Side-chain replacements in a nanobody against a possible N-acylneuraminate cytidylyltransferase

The target was a possible N-acylneuraminate cytidylyltransferase from Pasteurellaceae: MLTDQDIFNRYQVKKAEFEKQADITLVGHSLFDMWSDISPEIQLRGKRVANLGISGVSARQYLDVIIKPQLINYLGKKVFIFLGVNDIVKEPEYSHAKVLDWICDIWQALVKISPESEFFLLEATPVNNIATTDNSSIMALNDYLRENCPERLTFIDTWQDFVGKDGKLDLTLCTDGLHFNRKGYEVLTRKLTQYL

The starting binder was this nanobody, numbered sequentially rather than by an antibody scheme: QLQLVESGGGLVQAGGSLRLSCTASGSKGPMGWFRQGPGKEREFVASISWSGSSSYYVDSVKGRFTISRDNAKNTLYLQMNSLKSEDTAVYYCAANSSEDYRGPLHWGKGTRVTVSS

Co-folded model of the target and the binder:
Amino acid sequence: MLTDQDIFNRYQVKKAEFEKQADITLVGHSLFDMWSDISPEIQLRGKRVANLGISGVSARQYLDVIIKPQLINYLGKKVFIFLGVNDIVKEPEYSHAKVLDWICDIWQALVKISPESEFFLLEATPVNNIATTDNSSIMALNDYLRENCPERLTFIDTWQDFVGKDGKLDLTLCTDGLHFNRKGYEVLTRKLTQYL
Amino acid sequence: QLQLVESGGGLVQAGGSLRLSCTASGSKGPMGWFRQGPGKEREFVASISWSGSSSYYVDSVKGRFTISRDNAKNTLYLQMNSLKSEDTAVYYCAANSSEDYRGPLHWGKGTRVTVSS
């Protein structure tokens, strides 16, 4: 499992992206971070994107390693947050309430950086045959976050856009039962552009 | 499998130049250069986006060092000009594996740069 130092090392090789001026900012884990491997210059409805995703990061780690040291100094007018799923397996103090607290602390810090931005929290997407994480745990977290999000942090439902007939991540949208392929990112693009 | 091989280090006089290379087969995403000076902890030097369009430098090397990459050759470069004795260090490249995003960053074995006065 990645330590806080491992997360900081990943941030350091991504510093150029953290300094990028853009219209849209992505804050999250591997599902945002790896988007740049498929689309090096992500655009949503022609708008520029800064991809501040860090693969393997938990919400607690993003808070402690990136947010508290104030490593984000600029945000676009639309900010999408995609965090929480990695906390299920990584954080010894994991609970739904703890994840909400960590995400809310992240969100409050981002509001201080850019009070005029709109902030969104993406529902965690399903998995297919992942040994460490199952869909029942992810759904329970999603239900809690959806019910308890602050008013100014808009929850975006994603599950139905990615789930297949068997109740698991649609294998045509991913490479390994978790991480999206190009088709999966086309679905994500379509979803996010609804909020632009 | 990710393999990182640095080269181009050596002994150089202050004010001189060196070009470091890192072959990074099996890498995707951003890459960076780090260095570890005598008696010091490893520190960040520069990073570059996967497309090569964006780069970032620590203040102490800004204007003197240039990071670049050639993805067709799977190679990362660091052009080091106006070298100072403070630049003496083992230089490491760092990257993610394209096949294993769950593990920590991969590091090369390093290439030694010695700047003499």
């Amino acid at each position: 499992m990645l330590t806080d130092q491992d997360i900081f090392n990943r941030y350091q090789v991504k510093k150029a992206e953290f300094e990028k001026q853009a219209d849209i900012t992505l804050v999250g884990h591997s599902l945002f971070d790896m988007w740049s491997d498929i689309s090096p210059e992500i655009q949503l409805r022609g708008k520029r994107v800064a991809n501040l995703g860090i693969s393997g990061v938990s919400a607690r780690q993003y808070l402690d390693v990136i947010i508290k040291p104030q490593l984000i100094n600029y945000l676009g007018k639309k900010v999408f947050i995609f965090l929480g799923v990695n906390d299920i397996v990584k954080e010894p103090e994991y609970s739904h309430a703890k994840v909400l607290d960590w995400i809310c602390d992240i969100w409050q810090a981002l509001v201080k950086i850019s009070p005029e931005s709109e902030f969104f929290l993406l529902e965690a997407t399903p998995v297919n045959n992942i040994a460490t994480t199952d869909n029942s745990s992810i759904m329970a977290l999603n239900d809690y976050l959806r019910e308890n999000c602050p008013e100014r942090l808009t929850f975006i439902d994603t599950w139905q856009d990615f789930v297949g007939k068997d109740g698991k991540l649609d294998l045509t949208l991913c490479t390994d039962g978790l991480h999206f392929n190009r088709k999966g990112y086309e679905v994500l693009t379509r979803k996010l552009t609804q909020y632009l | 499998q990710l393999q990182l091989v640095e080269s181009g280090g050596g002994l150089v006089q202050a004010g001189g130049s060196l070009r470091l290379s890192c072959t990074a087969s099996g890498s995707k995403g951003p890459m960076g250069w780090f260095r570890q000076g005598p008696g010091k902890e490893r520190e960040f030097v520069a990073s570059i986006s996967w497309s090569g369009s964006s780069s970032y430098y620590v203040d102490s090397v800004k204007g003197r060092f240039t990071i670049s990459r050639d993805n067709a050759k799977n190679t990362l470069y660091l052009q080091m000009n106006s070298l100072k004795s403070e630049d003496t260090a083992v230089y490491y490249c760092a990257a993610n594996s394209s096949e294993d995003y769950r593990g920590p960053l991969h590091w090369g074995k390093g290439t030694r740069v010695t700047v003499s006065s």

All structures and binding effects here were predicted from computer-built interfaces, and none was measured.

The binder bearing Tyr101Gln and Gly103Trp was predicted to underperform the starting design. Tyr101 had lain against target Met34 and Ser55 and made hydrogen bonds to target Asp37 and, through its backbone, Arg10. Gln101 merely rested on target His179. Trp103 reached target Leu2 but lacked the glycine's backbone bond to Arg10. Despite some new packing elsewhere, the lost bonds probably mattered, though the blame could not be divided between the replacements. The starting sequence remained the working design.

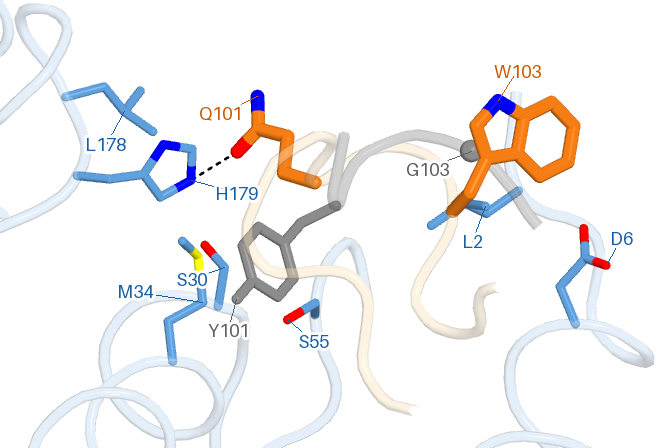
Tyr101Gln and Gly103Trp near target Leu2, Met34, Ser55 and His179, with old side chains gray, new ones orange and target residues blue. Here and below, any dashes link polar atoms that lie close in one sampled model; a bond that most other predictions lack is treated as absent in the text.

With Arg102Glu, predicted binding improved relative to the working design. Arg102 had only grazed target Leu2, Arg10 and His179, and Glu102 added similarly faint contacts with target Ser30 and Gly56. Trading a positive charge for a negative one near target Arg10 may have relieved repulsion. This variant became the working design.

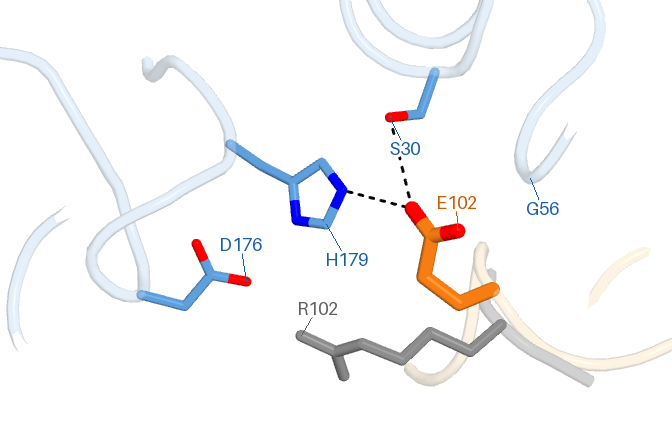
Arg102Glu with target Ser30, Gly56, Asp176 and His179.

The Ser98Leu variant was expected to bind less avidly than the working design. Neither residue kept a stable contact with the target, but binder Pro104 came away from target Leu2. Leucine may have disturbed the long binding loop that holds both positions, and serine was retained.

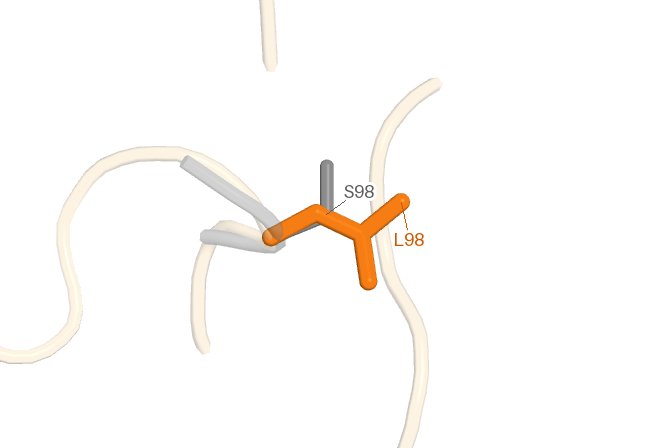
Ser98Leu, with no target residue near enough to show.

For the binder carrying Ser55Thr and Asn96Ala, modelled association was favored over the working design. Before and after, position 55 only brushed target Ala16, and position 96 target Arg10. Binder Leu105 settled against Arg10, while binder Ser51 lost its hydrogen bond to target Glu41. These shifts did not clearly explain the gain, and neither replacement could be credited alone. Both were carried forward.

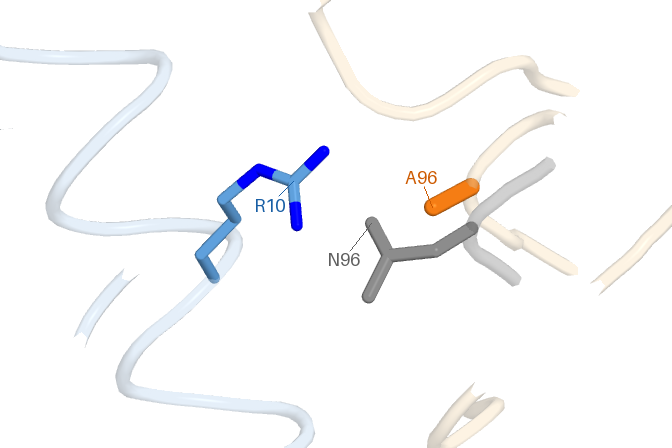
Asn96Ala beside target Arg10.

For Ser98Leu, now on the updated working design, the forecast was much worse binding. Position 98 again had no lasting target contact. Packing disappeared between binder Glu102 and target His179 and between binder Trp107 and target Asn9, and gains at binder Ser51 and Ser54 apparently did not compensate. The effect looked indirect, and the variant was set aside.

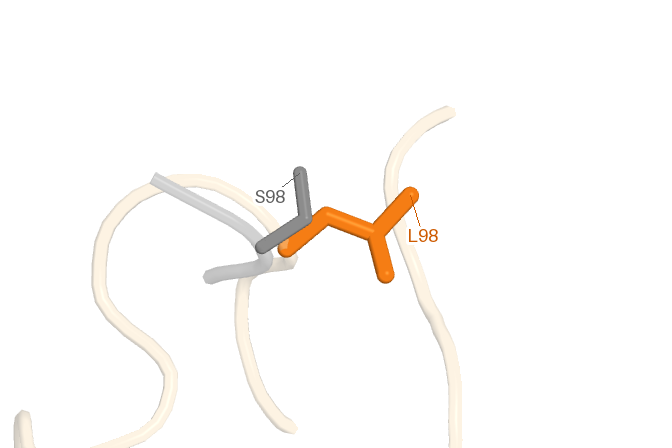
Ser98Leu, with no target residue within drawing distance.

The binder bearing Gly32Leu fell far short of the working design in the predictions. Gly32 had lightly touched target Val13, whereas Leu32 grazed target Thr175, with the nanobody docked differently. The original arrangement may have had no room for a side chain here, so glycine stayed.

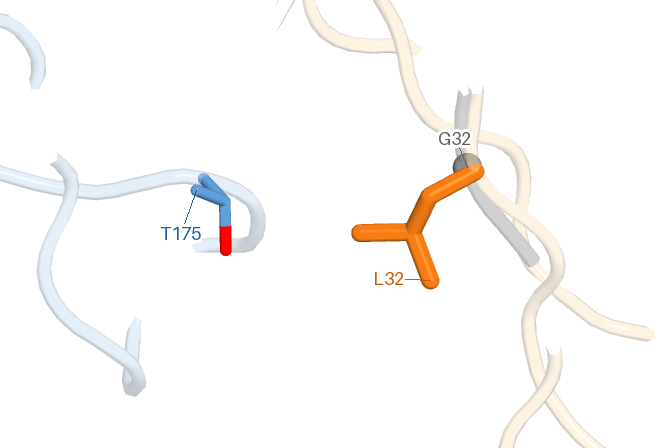
Gly32Leu near target Thr175, with the old binder laid onto the new pose.

With Pro30Ile and Ser51Gly, computed binding deteriorated. Ile30 kept proline's contact with target Val13 and added target Lys14, while position 51 remained marginal. The binder also gained contacts at target Ala16, but its Lys28 left target Asp37 and its Trp107 left target Asn9. Removing a rigid proline and adding a flexible glycine could each have loosened a loop. Neither replacement was kept.

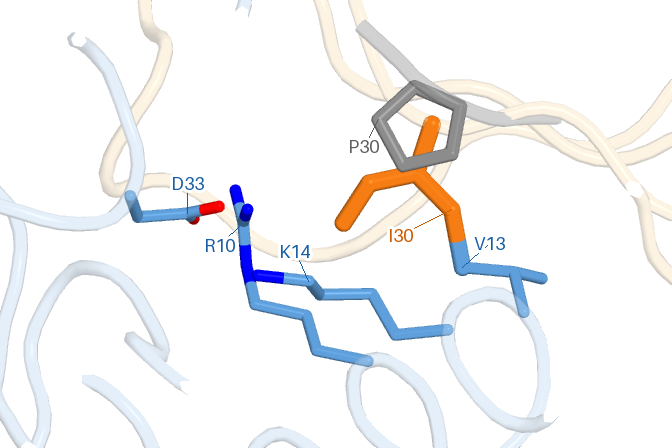
Pro30Ile among target Arg10, Val13, Lys14 and Asp33.

The Gly103Trp variant was predicted to bind far less avidly than the working design. The backbone hydrogen bond to target Arg10 survived, but neighboring Glu102 lost the hydrogen bonds it had by then formed with target Ser30 and His179, and binder Lys28 parted from target Asp37. Glycine probably permitted a loop shape that a bulky ring did not, and it was retained.

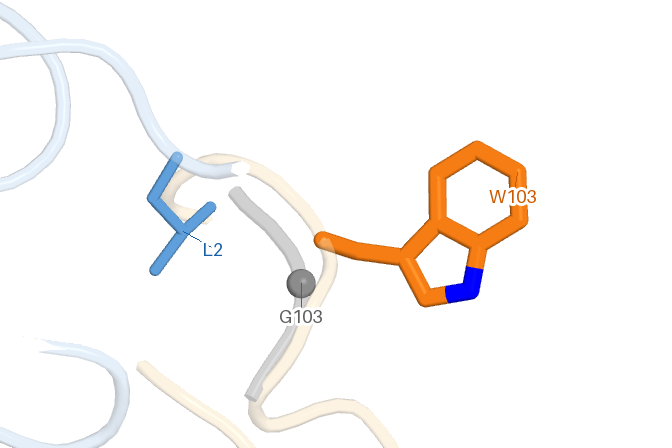
Gly103Trp beside target Leu2.

For the binder carrying Ser51Gly and Ser98Leu, modelled association was disfavored relative to the working design. Position 51 still skimmed target Pro40, and position 98 still had no firm partner. The only new contact, a hydrogen bond from binder Lys28 to the backbone of target Asp37, did not explain the decline, although the result agreed with those for Ser98Leu alone. The pair was dropped.

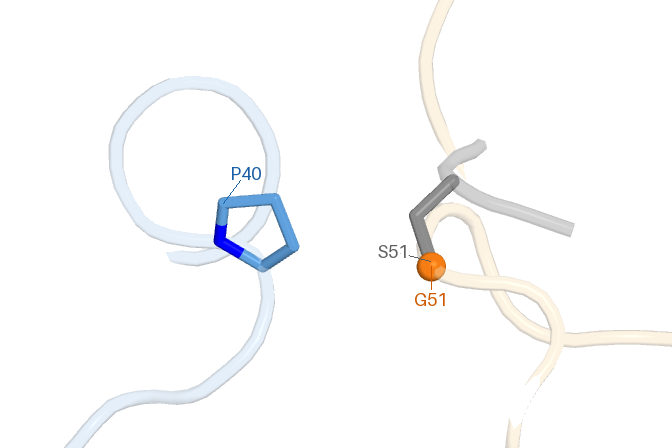
Ser51Gly beside target Pro40.

For Gly29Ile with Ser54Met, the prediction in short was much weaker binding. Ile29, like glycine, hardly met target Asp37. The longer Met54 lay against target Ala16 and Lys20, where serine had only brushed Ala16. However, binder Phe44 lost target Lys15, and binder Glu102 lost its bond to target Ser30 and its packing on target His179, which binder Tyr101 now contacted. These distant losses may have outweighed the added packing, and the working design stood.

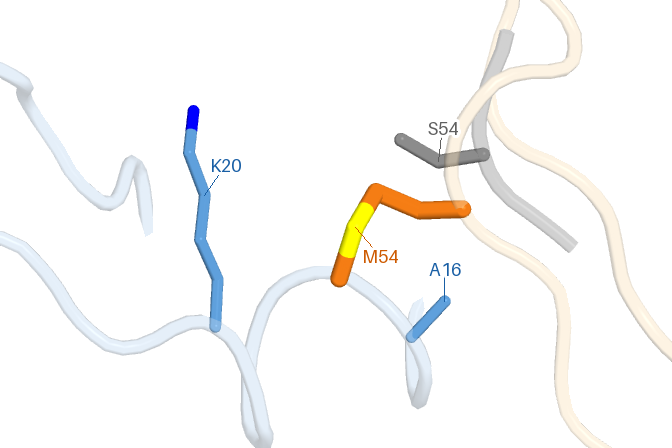
Ser54Met with target Ala16 and Lys20.

The binder bearing Ile48Ser underperformed the working design in the calculations. Both residues scarcely reached target Val13. Binder Ser51 regained its bond to target Glu41, but binder Glu102 and Trp107 slipped off target His179 and Asn9, respectively. Isoleucine probably supported the nanobody's own fold in a way that small, polar serine could not, and it was kept.

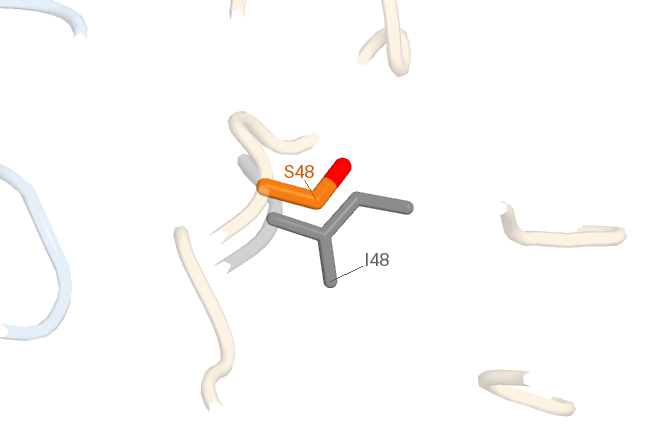
Ile48Ser, with no target residue close enough to appear.

With Ala96Tyr, predicted binding declined. The ring pressed against target Arg10 and Lys14, where alanine had only grazed Arg10, so the contacts alone did not account for the result. Crowding was one possible cause. Alanine stayed in the working design.

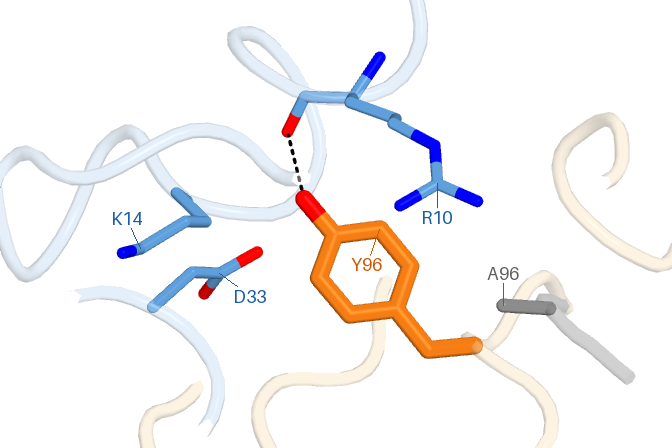
Ala96Tyr with target Arg10, Lys14 and Asp33.

The Trp50Ala variant was expected to bind more avidly than the working design. By this stage Trp50 made only glancing contact with target Asp37, whereas Ala50 sat against target Pro40. Hydrogen bonds formed from the backbone of binder Gly29 to target Asp37, from binder Ser47 to the backbone of target Ala16, and from binder Ser51 to target Glu41. Binder Glu102 gave up its bonds to target Ser30 and His179. Removing the large ring plausibly let this face of the nanobody seat more closely, and the variant became the working design.

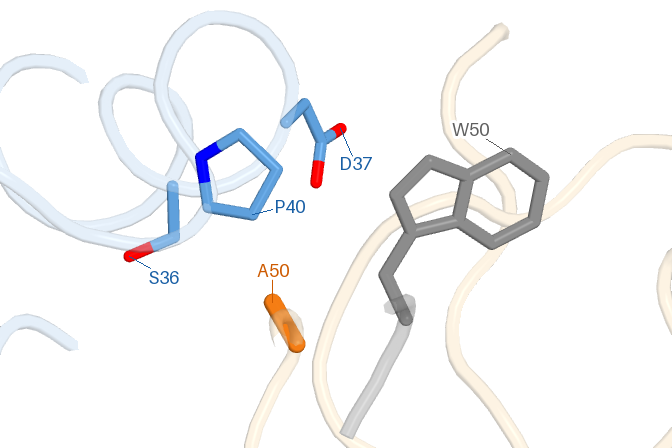
Trp50Ala with target Ser36, Asp37 and Pro40.

For the binder carrying Lys28Thr, computed association was less favorable than for the working design. Lysine had lain along target Asp37, which threonine hardly reached. A long, positive side chain likely suited that acidic residue, and a new hydrogen bond from binder Tyr101 to target His179 seemed not to make up the loss. Lysine was retained.

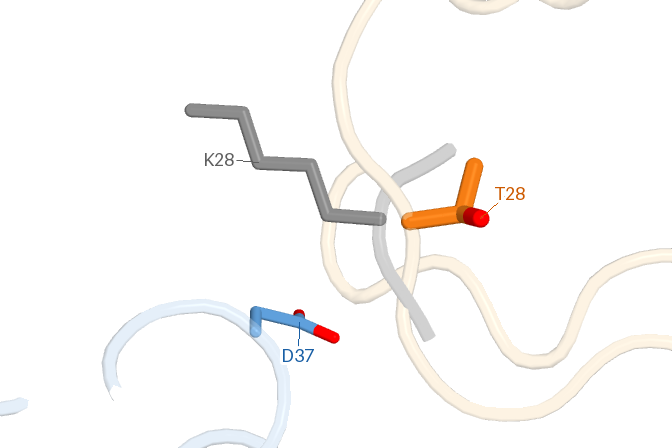
Lys28Thr beside target Asp37.

For Ala50Tyr, the forecast was far poorer binding. Tyrosine only skimmed target Pro40, against which alanine had nestled. Binder Lys28 and Gly29 lost their hold on target Asp37, and binder Pro30 left target Lys14, although binder Glu102 regained its bonds to target Ser30 and His179. Like tryptophan, tyrosine appeared too bulky for close seating, so alanine stayed.

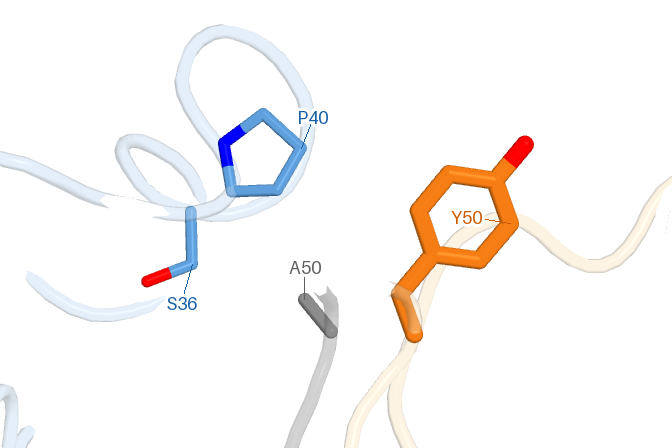
Ala50Tyr with target Ser36 and Pro40.

The best design overall combined Trp50Ala, Ser55Thr, Asn96Ala and Arg102Glu. It was predicted to bind far better than the starting nanobody, with a confidently modelled interface.

Its sequence was: QLQLVESGGGLVQAGGSLRLSCTASGSKGPMGWFRQGPGKEREFVASISASGSSTYYVDSVKGRFTISRDNAKNTLYLQMNSLKSEDTAVYYCAAASSEDYEGPLHWGKGTRVTVSS

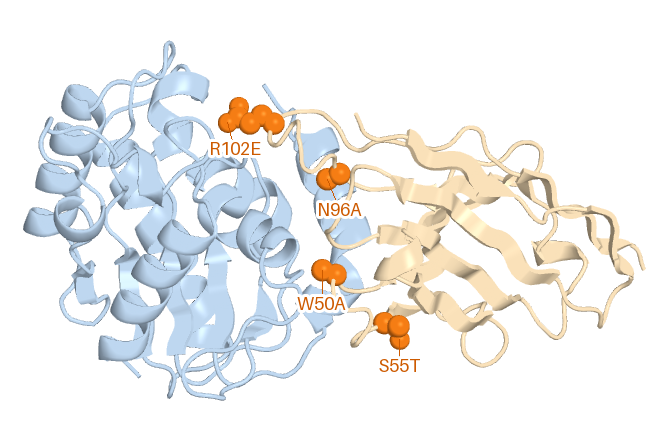
The whole final complex, with the target pale blue, the binder pale orange and side chains that differ from the start as orange spheres.

Taken together, the predictions favored a binder that covered the target's helical stretch from Asn9 to Glu19 with aromatic and nonpolar side chains, supplied by Pro30, Phe34, Phe44, Tyr56 and Leu105. Hydrogen bonds completed this patch, from binder Ser47 to the backbone of target Ala16 and from the backbones of binder Tyr101 and Gly103 to target Arg10. Tyr101 also rested on target Met34 and His179. The target's acidic residues were met by positive or polar groups: Asp37 by binder Lys28, Ser98 and the Gly29 backbone, and Glu41 by binder Ser51 and Ser53. Several of these positions were never varied, so their roles rested on modelled contacts alone.

Among the binder residues compared, the predictions preferred small alanine at 50, facing target Pro40, along with lysine at 28, glutamate over arginine at 102 and nonpolar isoleucine at 48. They disfavored leucine at 32 or 98 and aromatic rings at 50, 96 or 103, even where the larger side chain touched more of the target.